User: The target is an LPP20-like lipoprotein domain protein from Betaproteobacteria, and the binder is a 68-residue minibinder.

Target: MRIKRTLVLLVALLACSGTSYAEEGLVSVAGYGAPPQIEGLSGAQRRLMSMRASKLDAYRALAEMVQGFRLAGNSTVAALAVQNDSFRIYVDAYLRGARVVSMNALPEGAYETVLELDMSKLVSESSNQNNFAMRGR

Starting binder: EFSFDEKYEEFTEIEVAFLKGLSLEEAKKRLESFAEKIEKEDPEAAIYAAIFYKTGEEFFDLYKELNS

In silico complex, binder last:
Amino acid sequence: MRIKRTLVLLVALLACSGTSYAEEGLVSVAGYGAPPQIEGLSGAQRRLMSMRASKLDAYRALAEMVQGFRLAGNSTVAALAVQNDSFRIYVDAYLRGARVVSMNALPEGAYETVLELDMSKLVSESSNQNNFAMRGR
Amino acid sequence: EFSFDEKYEEFTEIEVAFLKGLSLEEAKKRLESFAEKIEKEDPEAAIYAAIFYKTGEEFFDLYKELNS
């Protein structure tokens, strides 16, 4: 009697428990964009919009990851930024400074943008802002 | 309440208006007002407002380079 596929699938489902994996300090994200369905744009204009869409999507993914990043004491970057305007301004500028690793054309006029950000500098600044805030008298 | 997808559509409208003949000066004014509105309506979305603003400015600059 042969082993049923259902039993193998159940074992595979248990083995597919999500593994969260992140390299310390260095975060890399990919964003994707396609030209909008808008009449009257030239091919060059469509490429510009596709490239910008991919960059926006990459920055969005990076911003979501950074804002949820946990700092010492179980606070997140988002929580500290709400409490500390200087830190919020720093995070905004720091995200805008993320390195563009690549921007690649894909089929059908789509683009991929890859961004890279070193989270260790953000962690260091979060500690500095807390110290400065306490000492800023 | 901030919605990235909703704001993305509004942002795209500014860029399309620029591509269809809106002056650079007026397009920049709309971009600035758009980003300020996001932050005013939801201060926690300031990061996204900054990203939209940066990306819009780069879009205008790249367009100028392609047409010079």

What is the site like?

Advisor: It is mostly helical, mixing nonpolar target residues such as L48, M49, L56 and L95 with charged ones such as R52, K55, R88 and R96. The binder initially meets it mainly through helices 1 and 3. All structures and binding effects here are predictions, not experimental measurements.

User: What does F4E+E15W+I51A+F52W do to the binder?

Advisor: It ranks far worse than the start, our parent sequence, and has no reliable placement. Binder E15 can no longer form its salt bridge with target R52. Binder F4, I51 and F52, which touch target R60, Y59 and L56 respectively, change charge or size too, so the cause is unresolved.

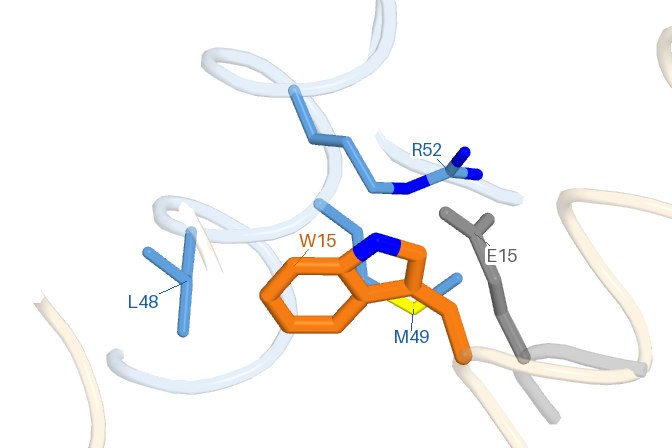
E15W is shown near target L48, M49 and R52, with the old side chain gray, the new one orange and target residues blue. Each close-up shows one of several predicted models, with close polar atoms joined by dashes; only those that persist from model to model count as bonds in the text.

User: And L19Y+Y48K+K54I+Y63T?

Advisor: Computed binding goes down sharply, leaving the pose uncertain. In the parent, binder Y48 lies against target R60 and A63 and hydrogen-bonds to Q67. Lysine there may be repelled by the arginine, while threonine at binder 63 may fall short of target L48.

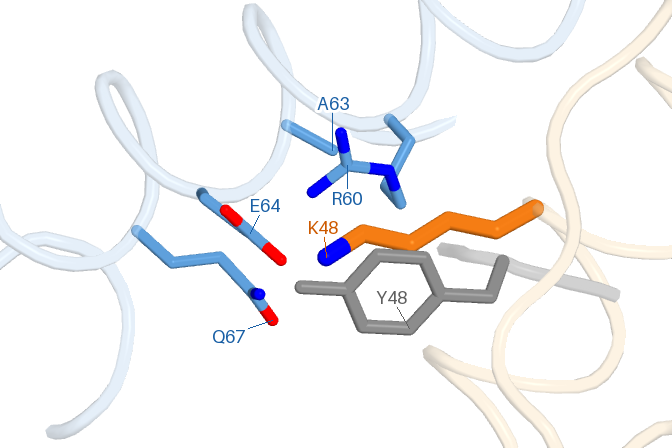
Y48K is overlaid on the parent pose near target R60, A63, E64 and Q67.

User: What about Y8E+E58D?

Advisor: This pair is expected to hurt badly, and no dependable pose emerges. Binder Y8 loses the ring that covers target R52 and L56. Aspartate keeps binder E58's charge but is shorter, possibly too short for the salt bridge with target K55.

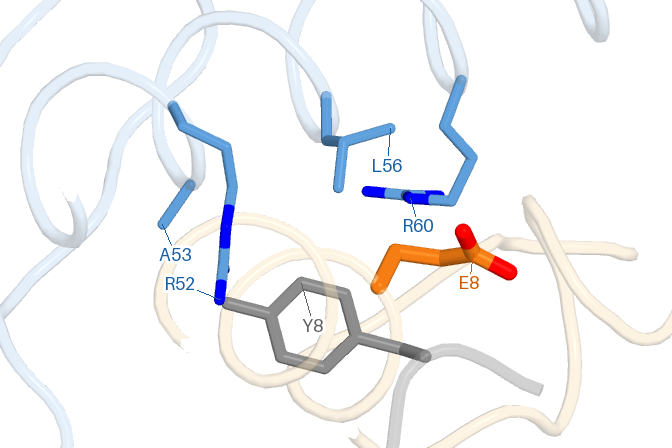
Y8E is overlaid on the parent pose near target R52, A53, L56 and R60.

User: How does L19M+T55V fare?

Advisor: It is predicted to improve binding and becomes the parent sequence. Binder M19 keeps leucine's contacts with target L41, Q45 and M49. Binder T55 touches target R52 and L56, whereas V55 meets K55, L56 and Y59. Trading a hydroxyl for a methyl plausibly suits those hydrocarbon surfaces, though either replacement could be responsible.

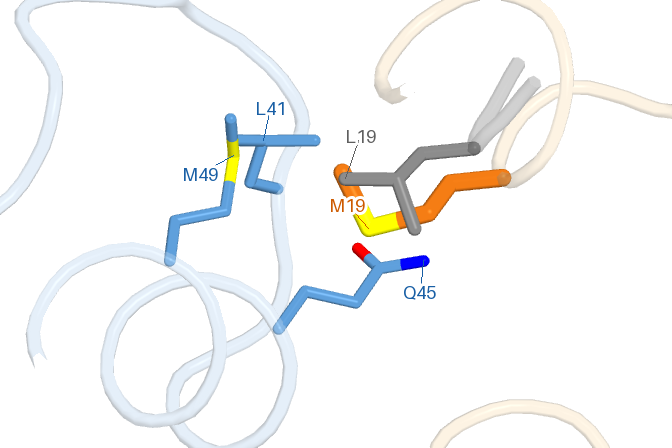
L19M is shown with target L41, Q45 and M49.

User: What happens with Y8E+F11L+A50I+K54I?

Advisor: The variant ranks better and is carried forward. Binder E8 swaps a hydrogen bond with target R52 for a salt bridge, and L11 touches R52 where phenylalanine touched L56. Binder position 50 shifts from target R96 to R88 and D92. Binder I54 adds target L95 to lysine's contacts with Y59 and R96, and removes a positive charge beside that arginine. Y8E and K54I also appear in poorly ranked variants, so their context evidently matters.

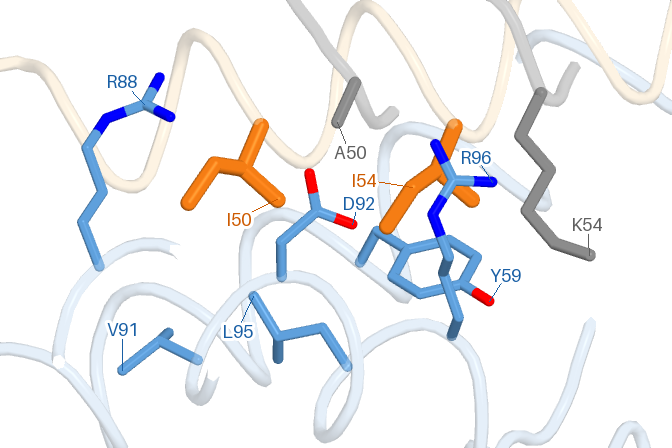
K54I and A50I are shown with target Y59, R88, V91, D92, L95 and R96.

User: And I47L+F59R?

Advisor: Predicted binding falls steeply, with no trustworthy pose. Binder F59 rests against target L48, M49 and R52, where arginine would probably bring repulsion. Leucine's different branching may also disturb binder I47's fit against target A63, Q67 and V91.

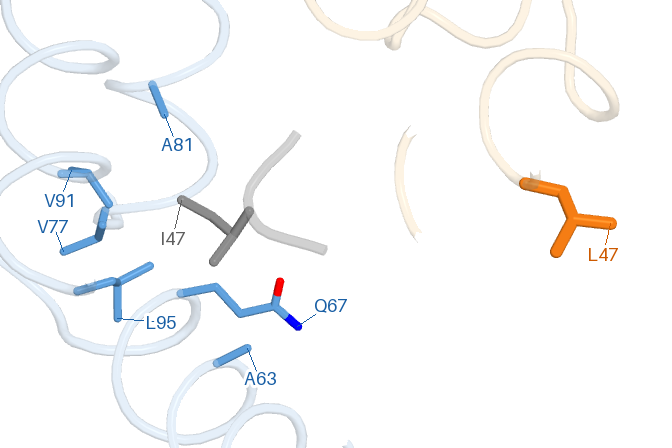
I47L is overlaid on the parent pose near target A63, Q67, V77, A81, V91 and L95.

User: What does Y53A+L62E do?

Advisor: It ranks much worse, and its placement is unclear. Binder Y53 only grazes target R96, but L62 sits against target L48. Burying a carboxylate beside that leucine is a plausible cost.

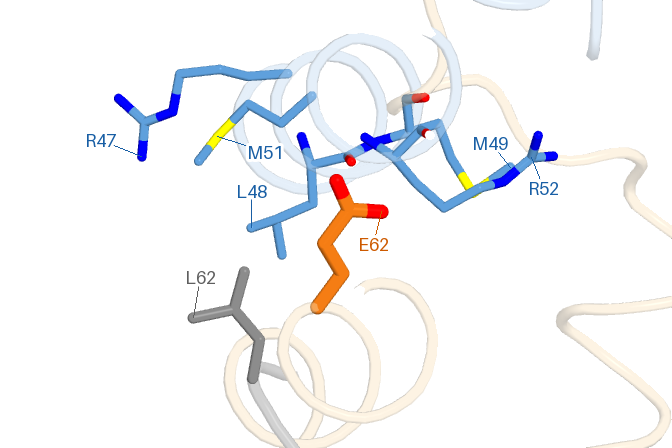
L62E is overlaid on the parent pose near target R47, L48, M49, M51 and R52.

User: How about F59Y+L66R?

Advisor: This is predicted to impair binding severely, and the pose becomes unreliable. Binder F59 and L66 both contact target L48, so a hydroxyl and a charge may be unwelcome around that nonpolar side chain.

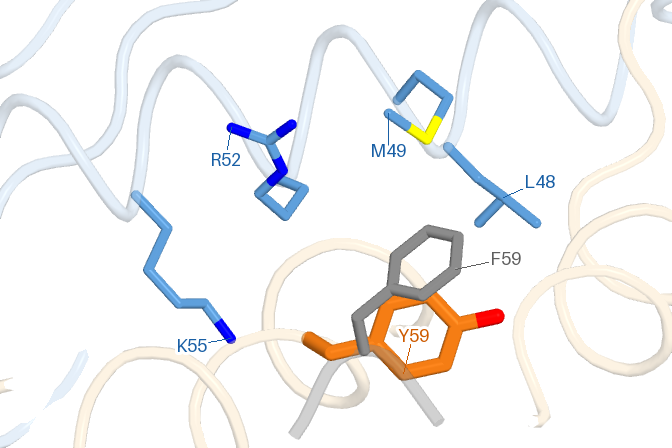
F59Y is overlaid on the parent pose near target L48, M49, R52 and K55.

User: And P43A+I54E?

Advisor: Computed binding drops greatly. The binder shifts, and neither new residue holds a consistent target contact. Binder P43 only brushes target V82 in the parent, so losing I54's contacts with target Y59, L95 and R96 seems the likelier cause. Binder E39's salt bridge to target R88 also disappears.

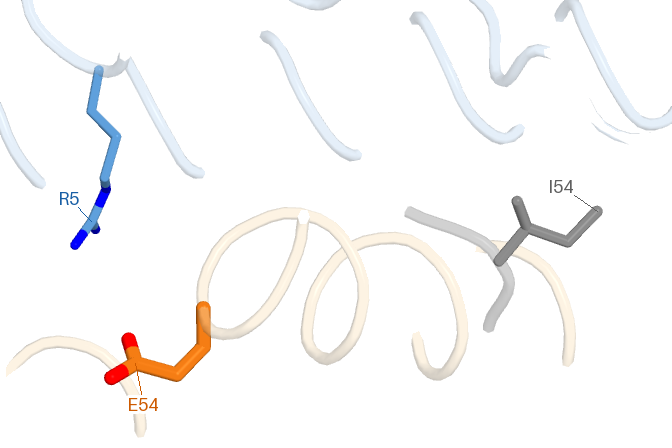
I54E is shown with target R5, with the old binder laid onto the new pose.

User: What about A46V+Y53A?

Advisor: The pair is expected to help and becomes the parent sequence. Binder A46 scarcely reaches target R88, while the larger valine meets A78, V82 and R88, plausibly filling spare room. Binder I47 also gains target A78. Binder A53 makes no lasting contact, and its acceptance here points toward L62E as the earlier problem.

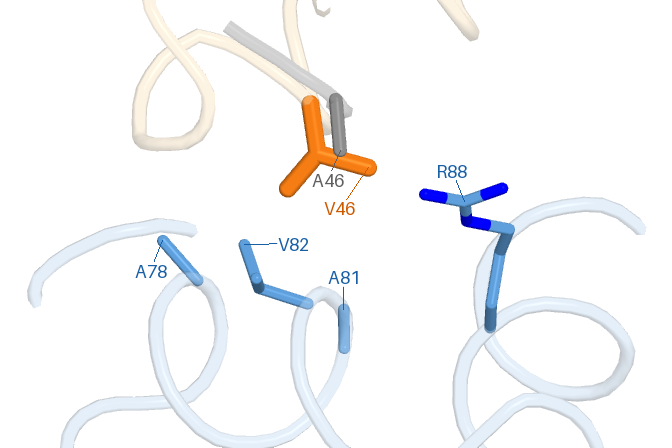
A46V is shown with target A78, A81, V82 and R88.

User: How does E8H+Y48E+F59Y+L66Y fare?

Advisor: It ranks far worse, without a credible pose. Binder E8's salt bridge to target R52 is given up, and glutamate replaces binder Y48, which now hydrogen-bonds to target E64 and Q67. The acids could repel, and new tyrosines might crowd target L48.

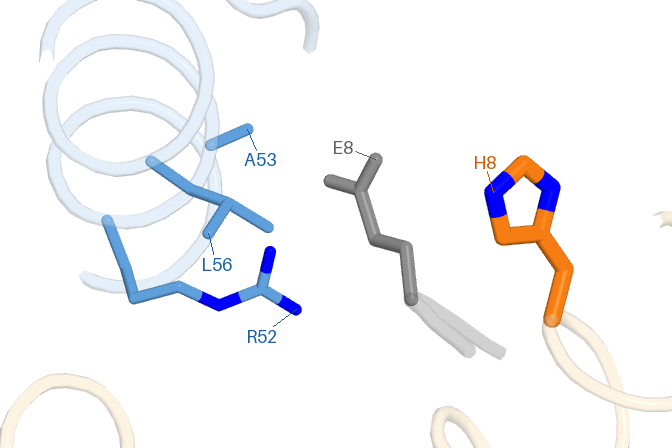
E8H is overlaid on the parent pose near target R52, A53 and L56.

User: And L11Q+F59L?

Advisor: Computed binding goes down heavily, and the placement is doubtful. Binder L11 and F59 both lie against target R52. Glutamine is more polar, and leucine may not cover target L48, M49 and R52 as the ring does.

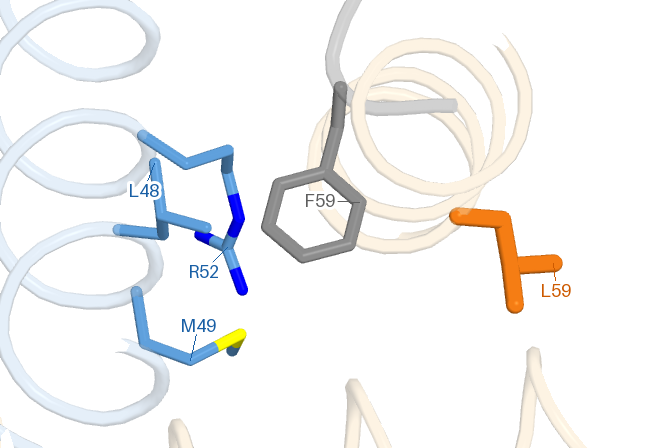
F59L is overlaid on the parent pose near target L48, M49 and R52.

User: What does E8K+L66M do?

Advisor: Predicted binding is about unchanged, so the parent stays. Binder K8 loses the salt bridge to target R52 but still touches L56, and binder M66 retains target L48. That bridge appears dispensable, unless methionine offsets its loss.

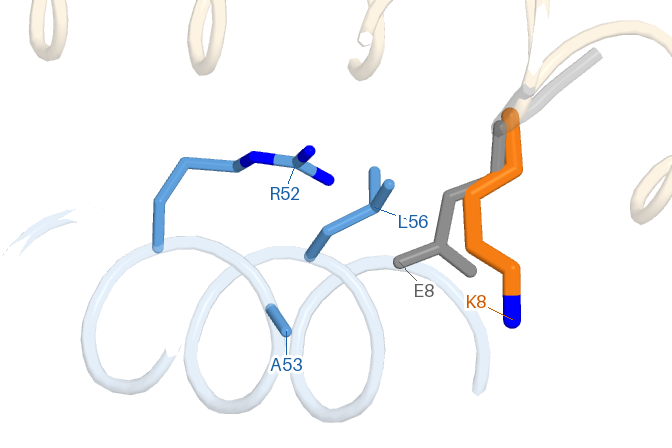
E8K is shown with target R52, A53 and L56.

User: What about V46E+I54A?

Advisor: It is expected to hurt greatly, with no settled pose. Glutamate puts a charge where binder V46 meets target A78 and V82, which nearby R88 may not compensate for. Alanine probably cannot span target Y59, L95 and R96 as binder I54 does.

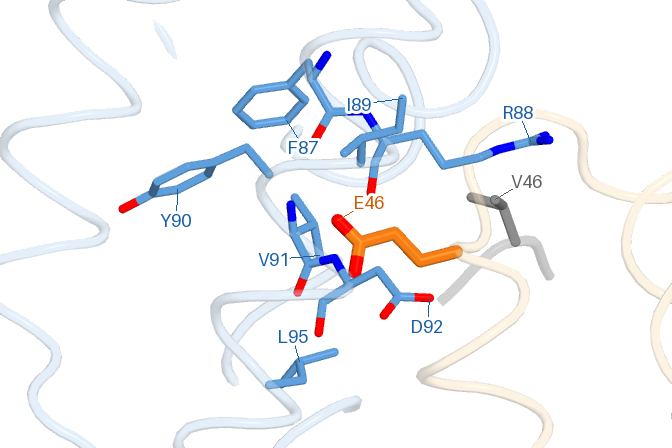
V46E is overlaid on the parent pose near target F87, R88, I89, Y90, V91, D92 and L95.

User: And V16S+E39Q?

Advisor: It ranks about level, and the parent is retained. Binder position 16 only skims target I38 with either residue. Binder Q39 trades the salt bridge with target R88 for a glancing contact, suggesting that this ion pair adds little.

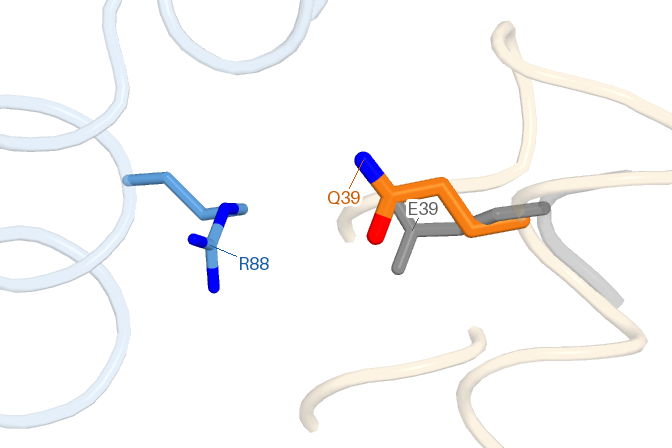
E39Q is shown with target R88.

User: How about E39R+I51W+F52Q+E58D?

Advisor: This variant is predicted to impair binding greatly, and no firm pose results. Tryptophan may overfill binder I51's place against target Y59 and A63, while glutamine removes binder F52's ring from target L56. Binder R39 could repel target R88, and D58 may miss target K55.

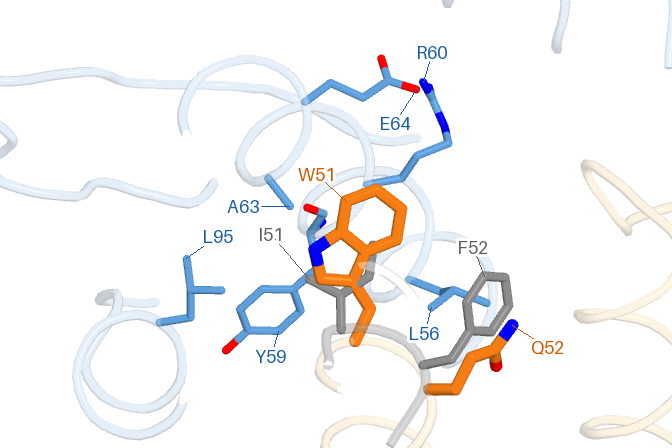
I51W and F52Q are shown with target L56, Y59, R60, A63, E64 and L95.

User: And F4L+Y48N+F52Y+I54F?

Advisor: It ranks far worse, with an uncertain placement. Binder F4 loses its ring beside target L56 and R60, and N48 may not reach target E64 and Q67. Binder positions 52 and 54 grow, perhaps crowding target L56 and Y59. The contacts cannot separate these effects.

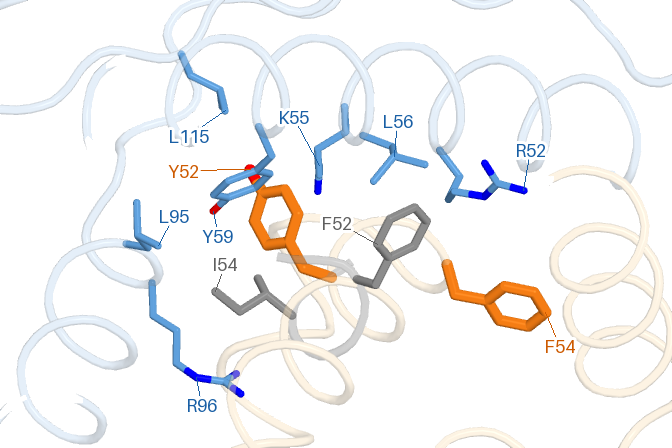
I54F and F52Y are overlaid on the parent pose near target R52, K55, L56, Y59, L95, R96 and L115.

User: Which design is best overall?

Advisor: The one carrying Y8E+F11L+L19M+A46V+A50I+Y53A+K54I+T55V ranks far better than the start, and its interface is confidently predicted.

Final binder: EFSFDEKEEELTEIEVAFMKGLSLEEAKKRLESFAEKIEKEDPEAVIYAIIFAIVGEEFFDLYKELNS

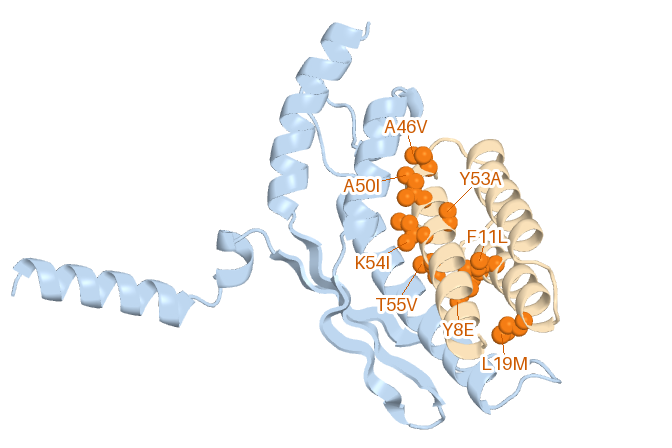
The final complex shows the target in pale blue, the binder in pale orange and side chains differing from the start as orange spheres.

User: What does this target want from a binder?

Advisor: The predictions favor nonpolar coverage along binder helix 3: valine at 46 against target A78 and V82, isoleucines at 47, 50, 51 and 54 and valine at 55 along the surface around target Y59, A63 and L95, and F59, L62 and L66 around target L48. They favor keeping binder F52 against target L56, Y48 hydrogen-bonded to target E64 and Q67, and the salt bridges from binder E15 and E58 to target R52 and K55. Binder positions 8, 16, 39 and 53 look more tolerant.

Replacements come in groups, so individual preferences remain inferences. Still, the predictions favor avoiding charges at binder 46, 59, 62 and 66, and keeping I54 and the rings at 48, 52 and 59, since every variant replacing those residues ranks far worse.